The target is a FAD binding domain-containing protein from Eubacteriales.

Target sequence: MLTIKNYARPETVEEALSLLRAKKSNVALGGMLWLKLQSKTVDTAVDLSGLGLDAIEETDGGWRIGAMVSLRQLETHEGLAAFTGGAMAESVKHIVGVQLRNLATIGGSVFGRFGFSDPLTLLLALDAKVELAEAGRMSLEEFAASSIRKDILTHIFIPGGKVEAVYLSQRNSATDFPVLTCAVVRREGKVACAVGARPARAARFDDEAGLLAKGVNEESAAAFAGDVARRAVFGSNTRGSAEYRREVCRALVSRAALKLEEK

Starting nanobody, numbered sequentially along the chain: EVQLVESGGGLVQPGGSLRLSCAASGGAFILSMMGWFRQAPGKEREFVAAILTLTGKTAYADSVKGRFTISADNSKNTAYLQMNSLKPEDTAVYYCAKIRSYYDFDWGQGTLVTVSS

The predicted pose of the binder on its target:
Amino acid sequence: MLTIKNYARPETVEEALSLLRAKKSNVALGGMLWLKLQSKTVDTAVDLSGLGLDAIEETDGGWRIGAMVSLRQLETHEGLAAFTGGAMAESVKHIVGVQLRNLATIGGSVFGRFGFSDPLTLLLALDAKVELAEAGRMSLEEFAASSIRKDILTHIFIPGGKVEAVYLSQRNSATDFPVLTCAVVRREGKVACAVGARPARAARFDDEAGLLAKGVNEESAAAFAGDVARRAVFGSNTRGSAEYRREVCRALVSRAALKLEEK
Amino acid sequence: EVQLVESGGGLVQPGGSLRLSCAASGGAFILSMMGWFRQAPGKEREFVAAILTLTGKTAYADSVKGRFTISADNSKNTAYLQMNSLKPEDTAVYYCAKIRSYYDFDWGQGTLVTVSS
């Protein structure tokens, strides 16, 4: 039986961080738990809903997204839809039902660094950055590789400018965890890919060889997809074998690259 | 190991009321979202209602807003679904779910609700 001794809803990030760090068993929550519980006893559950972190703002440098922004807010945001060519909405719309997406937050979906996180895959390809209350600002790629646990993700930043983005996933059923997630983003002629649900967490794979630099067609898309599938590490679980995931990766990355030419 | 036991299903006339219960054991009830889903014959399982057990924040499917109320009793590790103004369209097997993250679900075995005259 889980035991919770105290509940707190601080109104400042400084207070929230102090409470979170006061005891090893203290946990952050905002809608849902941001990390899987390690203990049956929680001294203090620190509710992040009072911190004013629920806004999406367009800034000079791009987009500033509060960590308490819901997945539904992201799904329906017209500015992000225009900016990502619909990829932002695509990255969250397969997550269970609309009502659950009203309760789940982008901070919770990113901070846990789960293999199945659809938004993590897209945000990596978009070259997102994160702001943490203690650790400060860093790239999402750097954060995803870190073991930071006793900190508070406050904001996600997406660099602006002209982008072309595509998000695709493979699922055994519409509401199940993905077998594989894929995002392909082109910025100023340079292409980045992120692949997640491998089942490991998403990782970024840039077009370092310039396979798409001379144009995207059936042959160059297949070459790029083959390169990504060769570089990525895949595992097996009940949703799919490593070999199946590699085949899905080739298919999804190729398809996503070709979709860049449709926009 | 999480176990979810639904009860309170049955046959009821249109316009009637029914209260479903979901007793949770073997895992954390608090810090969970508890939900109700339903599946009519030949249809996909659909969301009905959810509650964040610690804060009491709720969400409802549009088809049940104003008629159904979800609640939780943390001292009993039990979630409830009060169903009022029942319609034949509400006929389904109702499943309780415990939701720890947006994909981490535990399901009960279901309880049948039949609304007919």

All structures and binding effects here are computed predictions, and none was measured experimentally.

## Candidate 1

The binder edits are A28->L in CDR1, T55->S in CDR2 and S101->W in CDR3. A28 touches target L2, T55 touches target Y7, and S101 only grazes target M32 and F116. Upon these edits, the complex is predicted to form more readily, and all three are carried forward.

L28 adds target L37, and W101 reaches target K36, F114 and F116, while S55 has no steady partner. The added hydrophobic surface may outweigh a lost hydrogen bond between binder Y103 and target D118, though no edit can be credited alone.

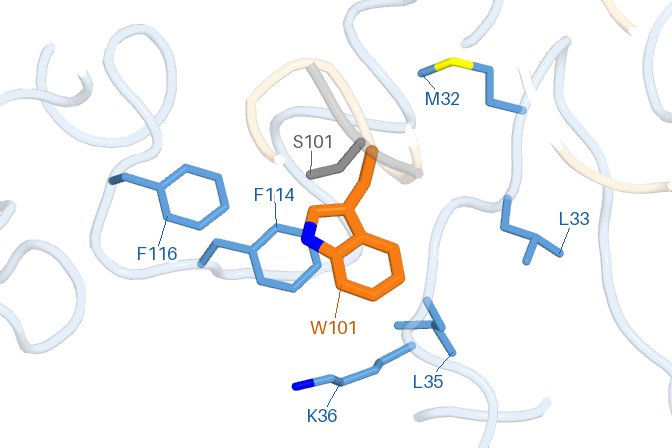
S101->W near target M32, K36, F114 and F116, with the old side chain gray, the new one orange and target residues blue. Throughout, dashed lines are the polar contacts of just the one model drawn; the text goes by what most predictions agree on, which may be fewer bonds.

## Candidate 2

This candidate combines G27->L and L28->T in CDR1 with L52->N and L54->I in CDR2. G27 brushes target L2, and the three leucines meet target L2 and L37, G31 and L103, and Y7 and L29, respectively. Predicted binding goes down sharply against the best design so far, which stays in place.

No reliable binding arrangement emerges. Turning two contacting leucines polar plausibly weakens the hydrophobic fit.

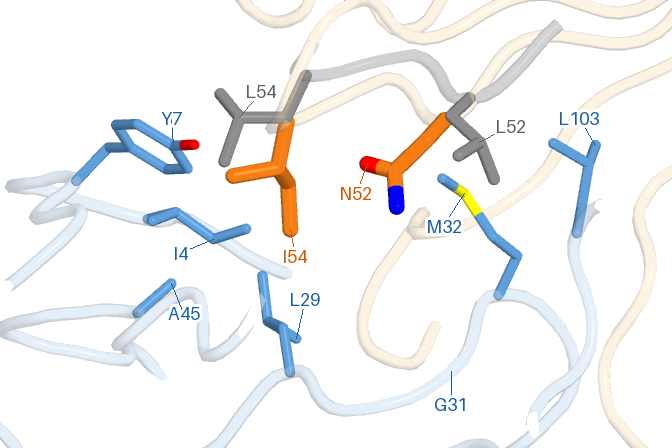
L54->I and L52->N near target Y7, L29, G31 and L103.

## Candidate 3

L31->G removes a CDR1 side chain lying against target I4, L29 and L33. Here the model leaves affinity about unchanged, and the edit is not adopted.

The glycine makes a backbone-to-backbone hydrogen bond with target L33, which may offset the lost packing.

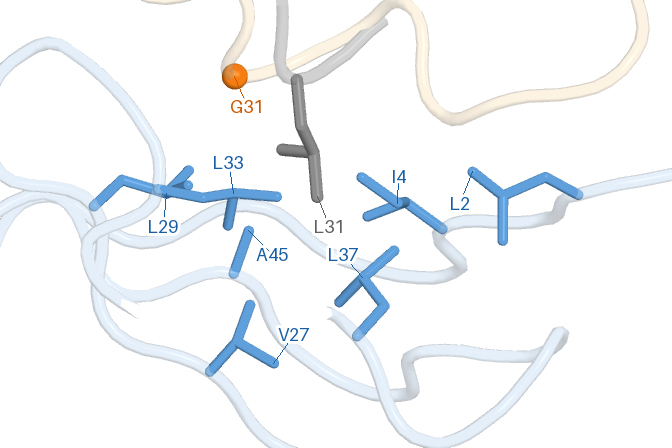
L31->G near target I4, L29 and L33.

## Candidate 4

The edits are L28->I, A50->L, L52->F and Y102->R. Binder L28 and L52 have the partners described above, A50 in CDR2 skims target L100 and L103, and Y102 in CDR3 meets target A104 and S109. After these edits, the binder shows a large predicted loss in affinity, and they are dropped.

Its placement becomes uncertain. Two larger side chains could crowd target L103, and arginine may be costly to bury.

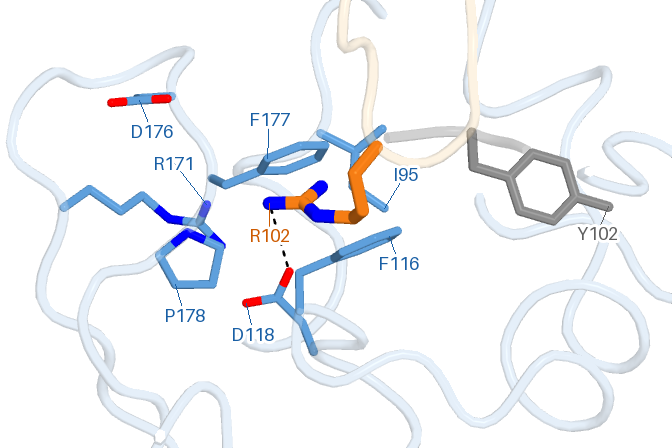
Y102->R near target I95, F116, D118, R171 and F177.

## Candidate 5

A59->L enlarges a CDR2 residue facing Q99 and L103 on a target helix. Bearing this substitution, the binder is expected to bind far less strongly, so alanine stays.

The model finds no dependable complex. Leucine may lack room as this particular design sits on the target.

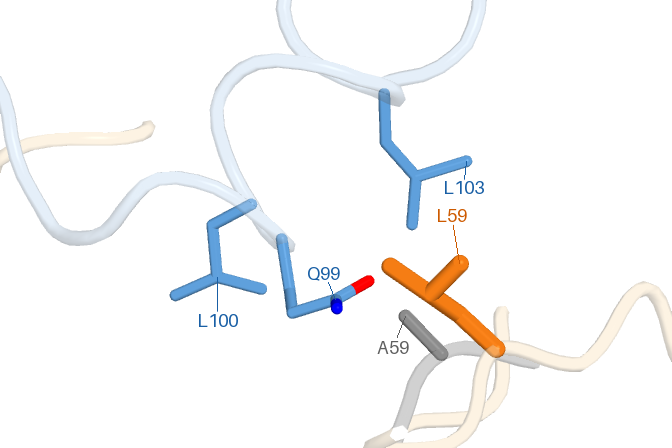
A59->L near target Q99, L100 and L103.

## Candidate 6

A59->L now comes with I30->A in CDR1, and I99->V and Y102->P in CDR3. Binder A59 faces target Q99 and L103, I30 touches target I4, I99 touches target L100, and Y102 meets target A104 and S109. Upon these edits, the modelled complex forms more readily, making this the best design so far.

L59 adds target N102, V99 meets target M32, and P102 rests against target F114 and F116, while A30 keeps only light contact with target I4. The smaller side chains and stiff proline may reseat the binder so that L59 fits. An unfavorable edit can thus be tolerated in new company.

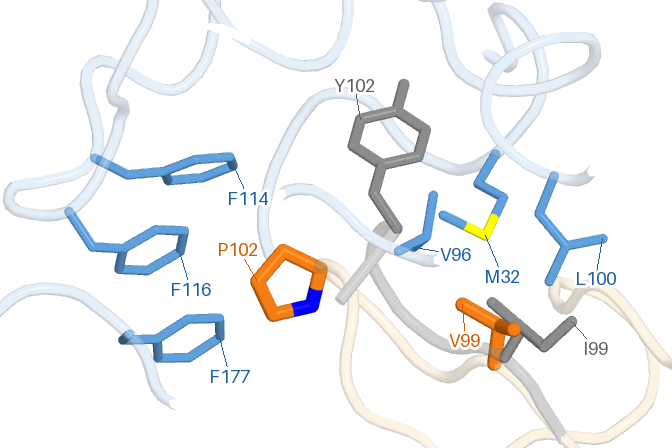
Y102->P and I99->V near target M32, L100, F114 and F116, with the old binder laid onto the new pose.

## Candidate 7

L52->K and L59->N replace CDR2 leucines that share target L103. In CDR3, Y103->W and F105->Y alter rings that share target V96. Computed binding goes down steeply, and none of the edits is kept.

The binder has no well-defined position. Charged and polar groups probably suit the surface around target L103 poorly, though the ring changes may also contribute.

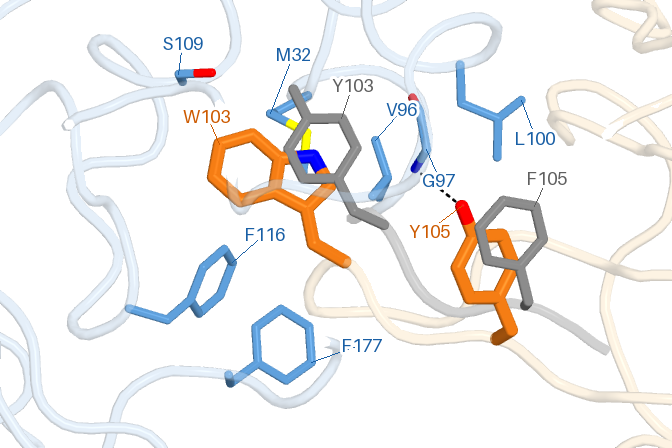
Y103->W and F105->Y near target M32, V96, L100 and F116.

## Candidate 8

The edits are L31->Y, M33->V and L59->S. Binder L31 touches target L2, I4, L29, L33 and L37, M33 in CDR1 spans target M32, L100 and L103, and L59 meets target Q99, N102 and L103. Together, the edits greatly lower predicted affinity and are discarded.

No trustworthy pose results. Valine and serine may fall short of the target helix, and tyrosine may be too bulky.

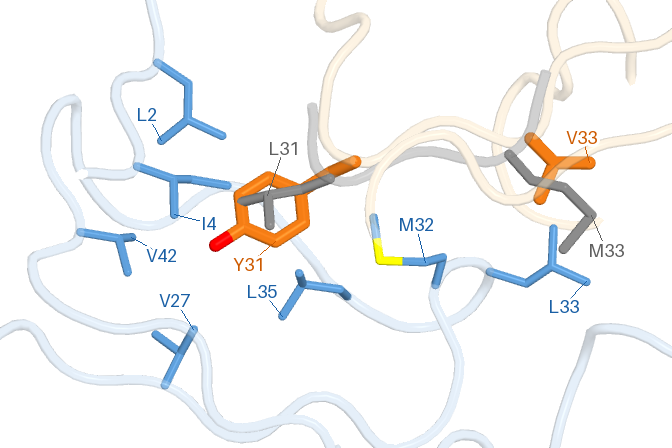
L31->Y and M33->V near target L2, I4, M32 and L33.

## Candidate 9

This candidate carries S55->T, W101->Y and Y103->R. Binder S55 touches target Y7, W101 meets target L33, L35, K36 and F114, and Y103 meets target M32, V96 and A104. After these edits, the binder shows a large modelled loss in affinity, leaving the best design so far unchanged.

The complex cannot be placed reliably. Shrinking one ring and replacing another with a charge may undermine the grip of CDR3.

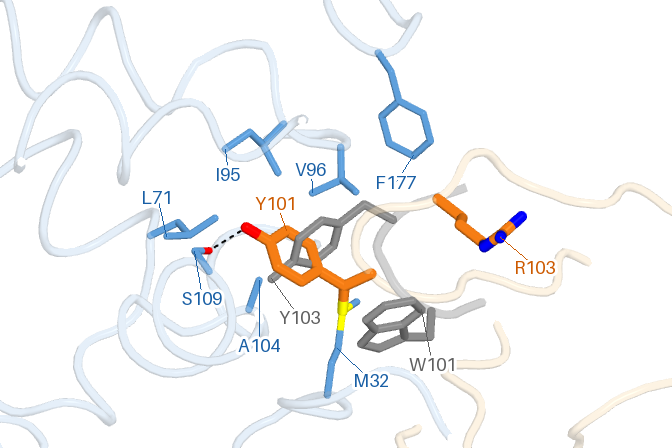
Y103->R and W101->Y near target M32, I95, V96 and A104.

## Candidate 10

Y103->R is now made alone, replacing the ring that lies against target M32, V96 and A104. Bearing this substitution, the binder is predicted to bind less strongly, and tyrosine stays.

The arginine touches target H94 and V96 and hydrogen-bonds to the backbone of target K93, but sits close to target R101. Repulsion between the positive charges may contribute, as may the lost contact between binder P102 and target F116.

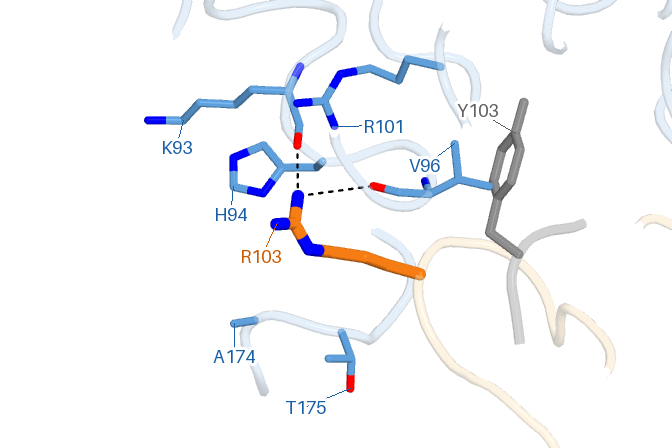
Y103->R near target K93, H94, V96 and R101, with the old binder laid onto the new pose.

## Candidate 11

L52->I moves the branch point of a CDR2 side chain touching target G31 and L103. Upon this edit, the complex is expected to form far less readily, so leucine is retained.

Isoleucine touches the same residues, so the contacts do not explain the drop. The position may need leucine's exact shape.

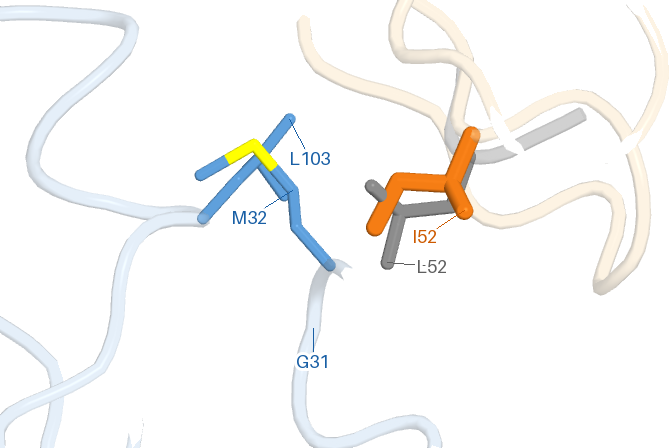
L52->I near target G31, M32 and L103.

## Candidate 12

L31->G returns, this time in the design from candidate 6, where the leucine touches target L2, I4, L29, L33 and L37. Predicted binding goes up, giving a new best design so far.

The glycine only brushes target M32 and L33, so added contact cannot account for the gain. Removing bulk may let CDR1 settle more comfortably, a benefit that seems to depend on the rest of the binder, given candidate 3.

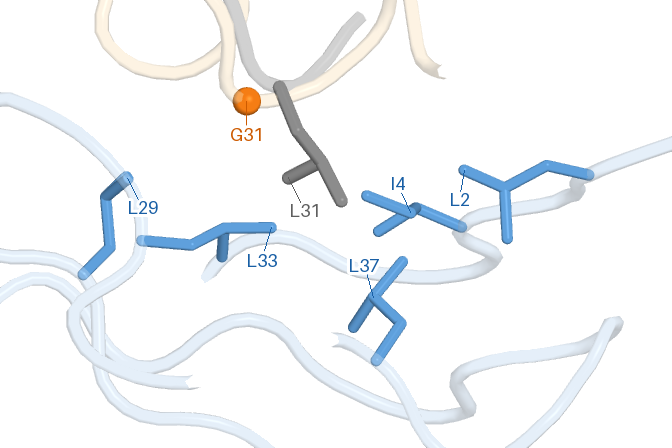
L31->G near target L2, I4, L29, L33 and L37.

## Candidate 13

The edits are G31->W, M33->W, L54->W and L59->T. Binder G31 brushes target M32 and L33, M33 spans target M32, L100 and L103, L54 meets target I4 and L29, and L59 touches target L103. This set strongly lowers computed affinity and is left behind.

The model gives no credible arrangement. Three tryptophans are probably more than this surface can accommodate.

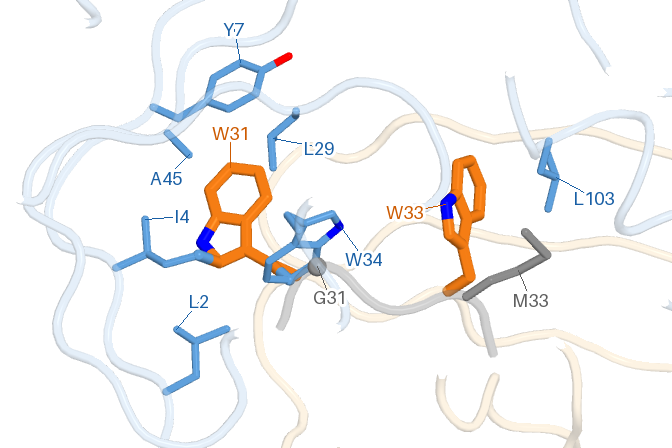
G31->W and M33->W near target L2, I4, L29 and L103.

## Candidate 14

D104->G removes an acidic CDR3 side chain resting against target F177. After this edit, the binder shows a predicted gain in affinity and becomes the best design so far.

G104 just grazes target T175. Binder W101 gives up target L35 and a hydrogen bond to the backbone of target W34, and instead meets target M32, I95 and V96. Glycine may free the loop to reseat that ring, while also removing a charge from beside a hydrophobic residue.

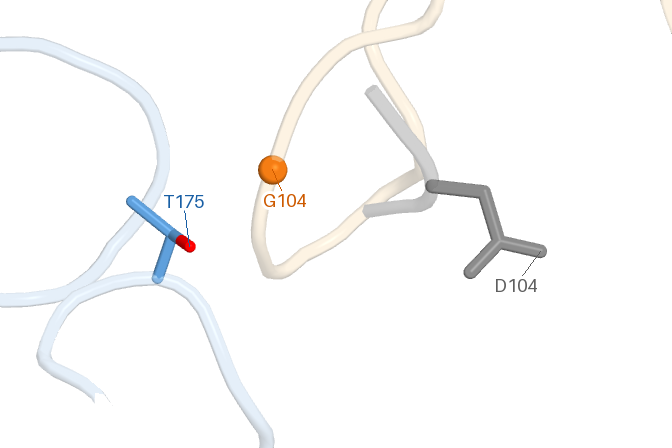
D104->G near target T175, with the old binder laid onto the new pose.

## Candidate 15

V99->I restores the starting residue at a CDR3 position in light contact with target V96 and L100. Bearing this substitution, the binder is modelled to bind much less strongly, so valine stays.

Isoleucine contacts both residues more fully, but binder W101 loses target I95, V96 and A104. In this version of the loop, one extra carbon may displace a more valuable neighbor.

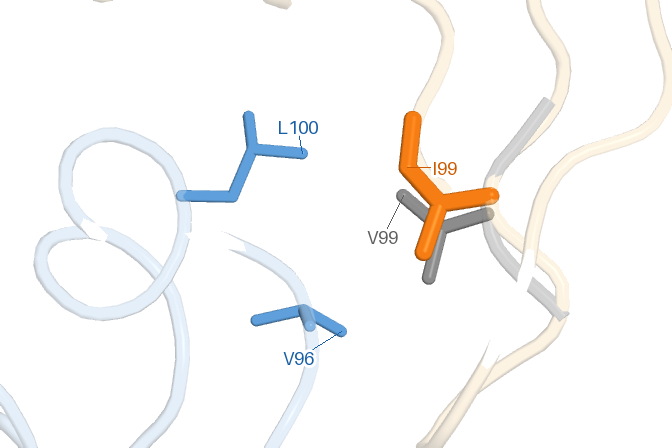
V99->I near target V96 and L100.

## Candidate 16

P102->Y restores another starting residue in CDR3. The proline rests against target F116 and F177, and its backbone hydrogen-bonds to that of target V96. Upon this edit, the complex is predicted to form far less readily, and proline is kept.

The tyrosine hydrogen-bonds to the backbone of target G30 and M32 and touches target M32, W34, A104 and G108. Binder W101 loses target M32, I95 and V96, suggesting that the two rings compete for space in this loop.

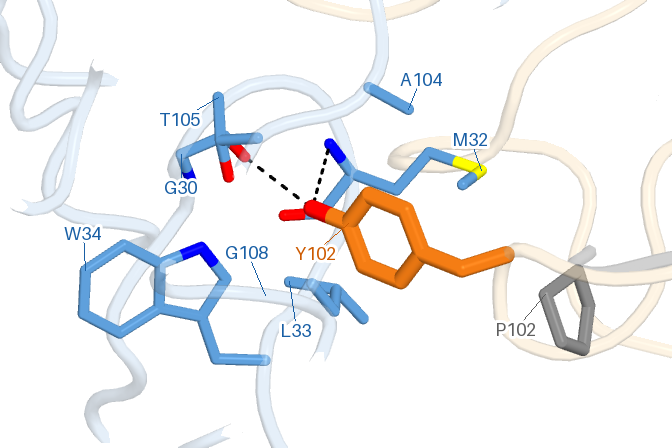
P102->Y near target G30, M32, W34, A104 and G108.

## What the predictions favor

Candidate 14 is the best overall, with far stronger predicted binding than the start and a confidently modelled interface. It carries A28->L, I30->A, L31->G, T55->S, A59->L, I99->V, S101->W, Y102->P and D104->G.

Final sequence: EVQLVESGGGLVQPGGSLRLSCAASGGLFAGSMMGWFRQAPGKEREFVAAILTLSGKTLYADSVKGRFTISADNSKNTAYLQMNSLKPEDTAVYYCAKVRWPYGFDWGQGTLVTVSS

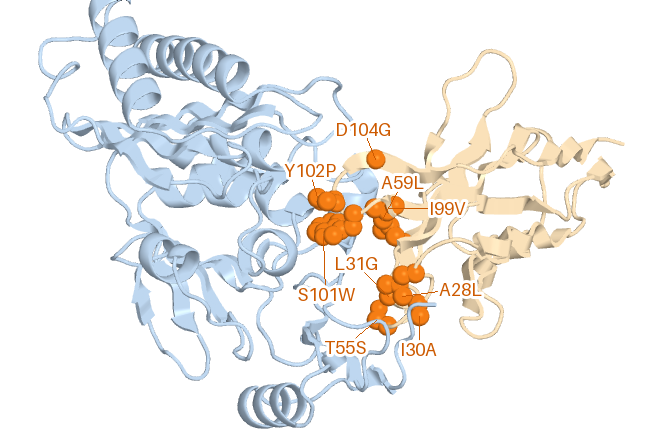
The final complex, with the target pale blue, the binder pale orange and side chains that differ from the start as orange spheres.

The predictions favor a largely hydrophobic binding face. Binder M33, F47, L52, K57, L59 and F105 cover the target helix around Q99, L100 and L103, with leucine preferred to isoleucine at binder position 52. Binder L28, L54 and S55 meet target L2, I4, L29 and Y7.

In CDR3, the favored arrangement puts W101 against target M32, I95, V96 and A104, and the compact P102 against target F116 and F177. Binder Y103 lies among target H94, I95, F116 and D176 to P178, hydrogen-bonding to target D118 and the backbone of target F116.

Around these anchors, the predictions favor small binder residues: glycine at 31 and 104, and valine at 99. They disfavor arginine at binder position 103, bulk that displaces W101, and sets of edits that make the CDR2 leucines polar. More contact is not always better, and an edit's effect can change as the surrounding design changes.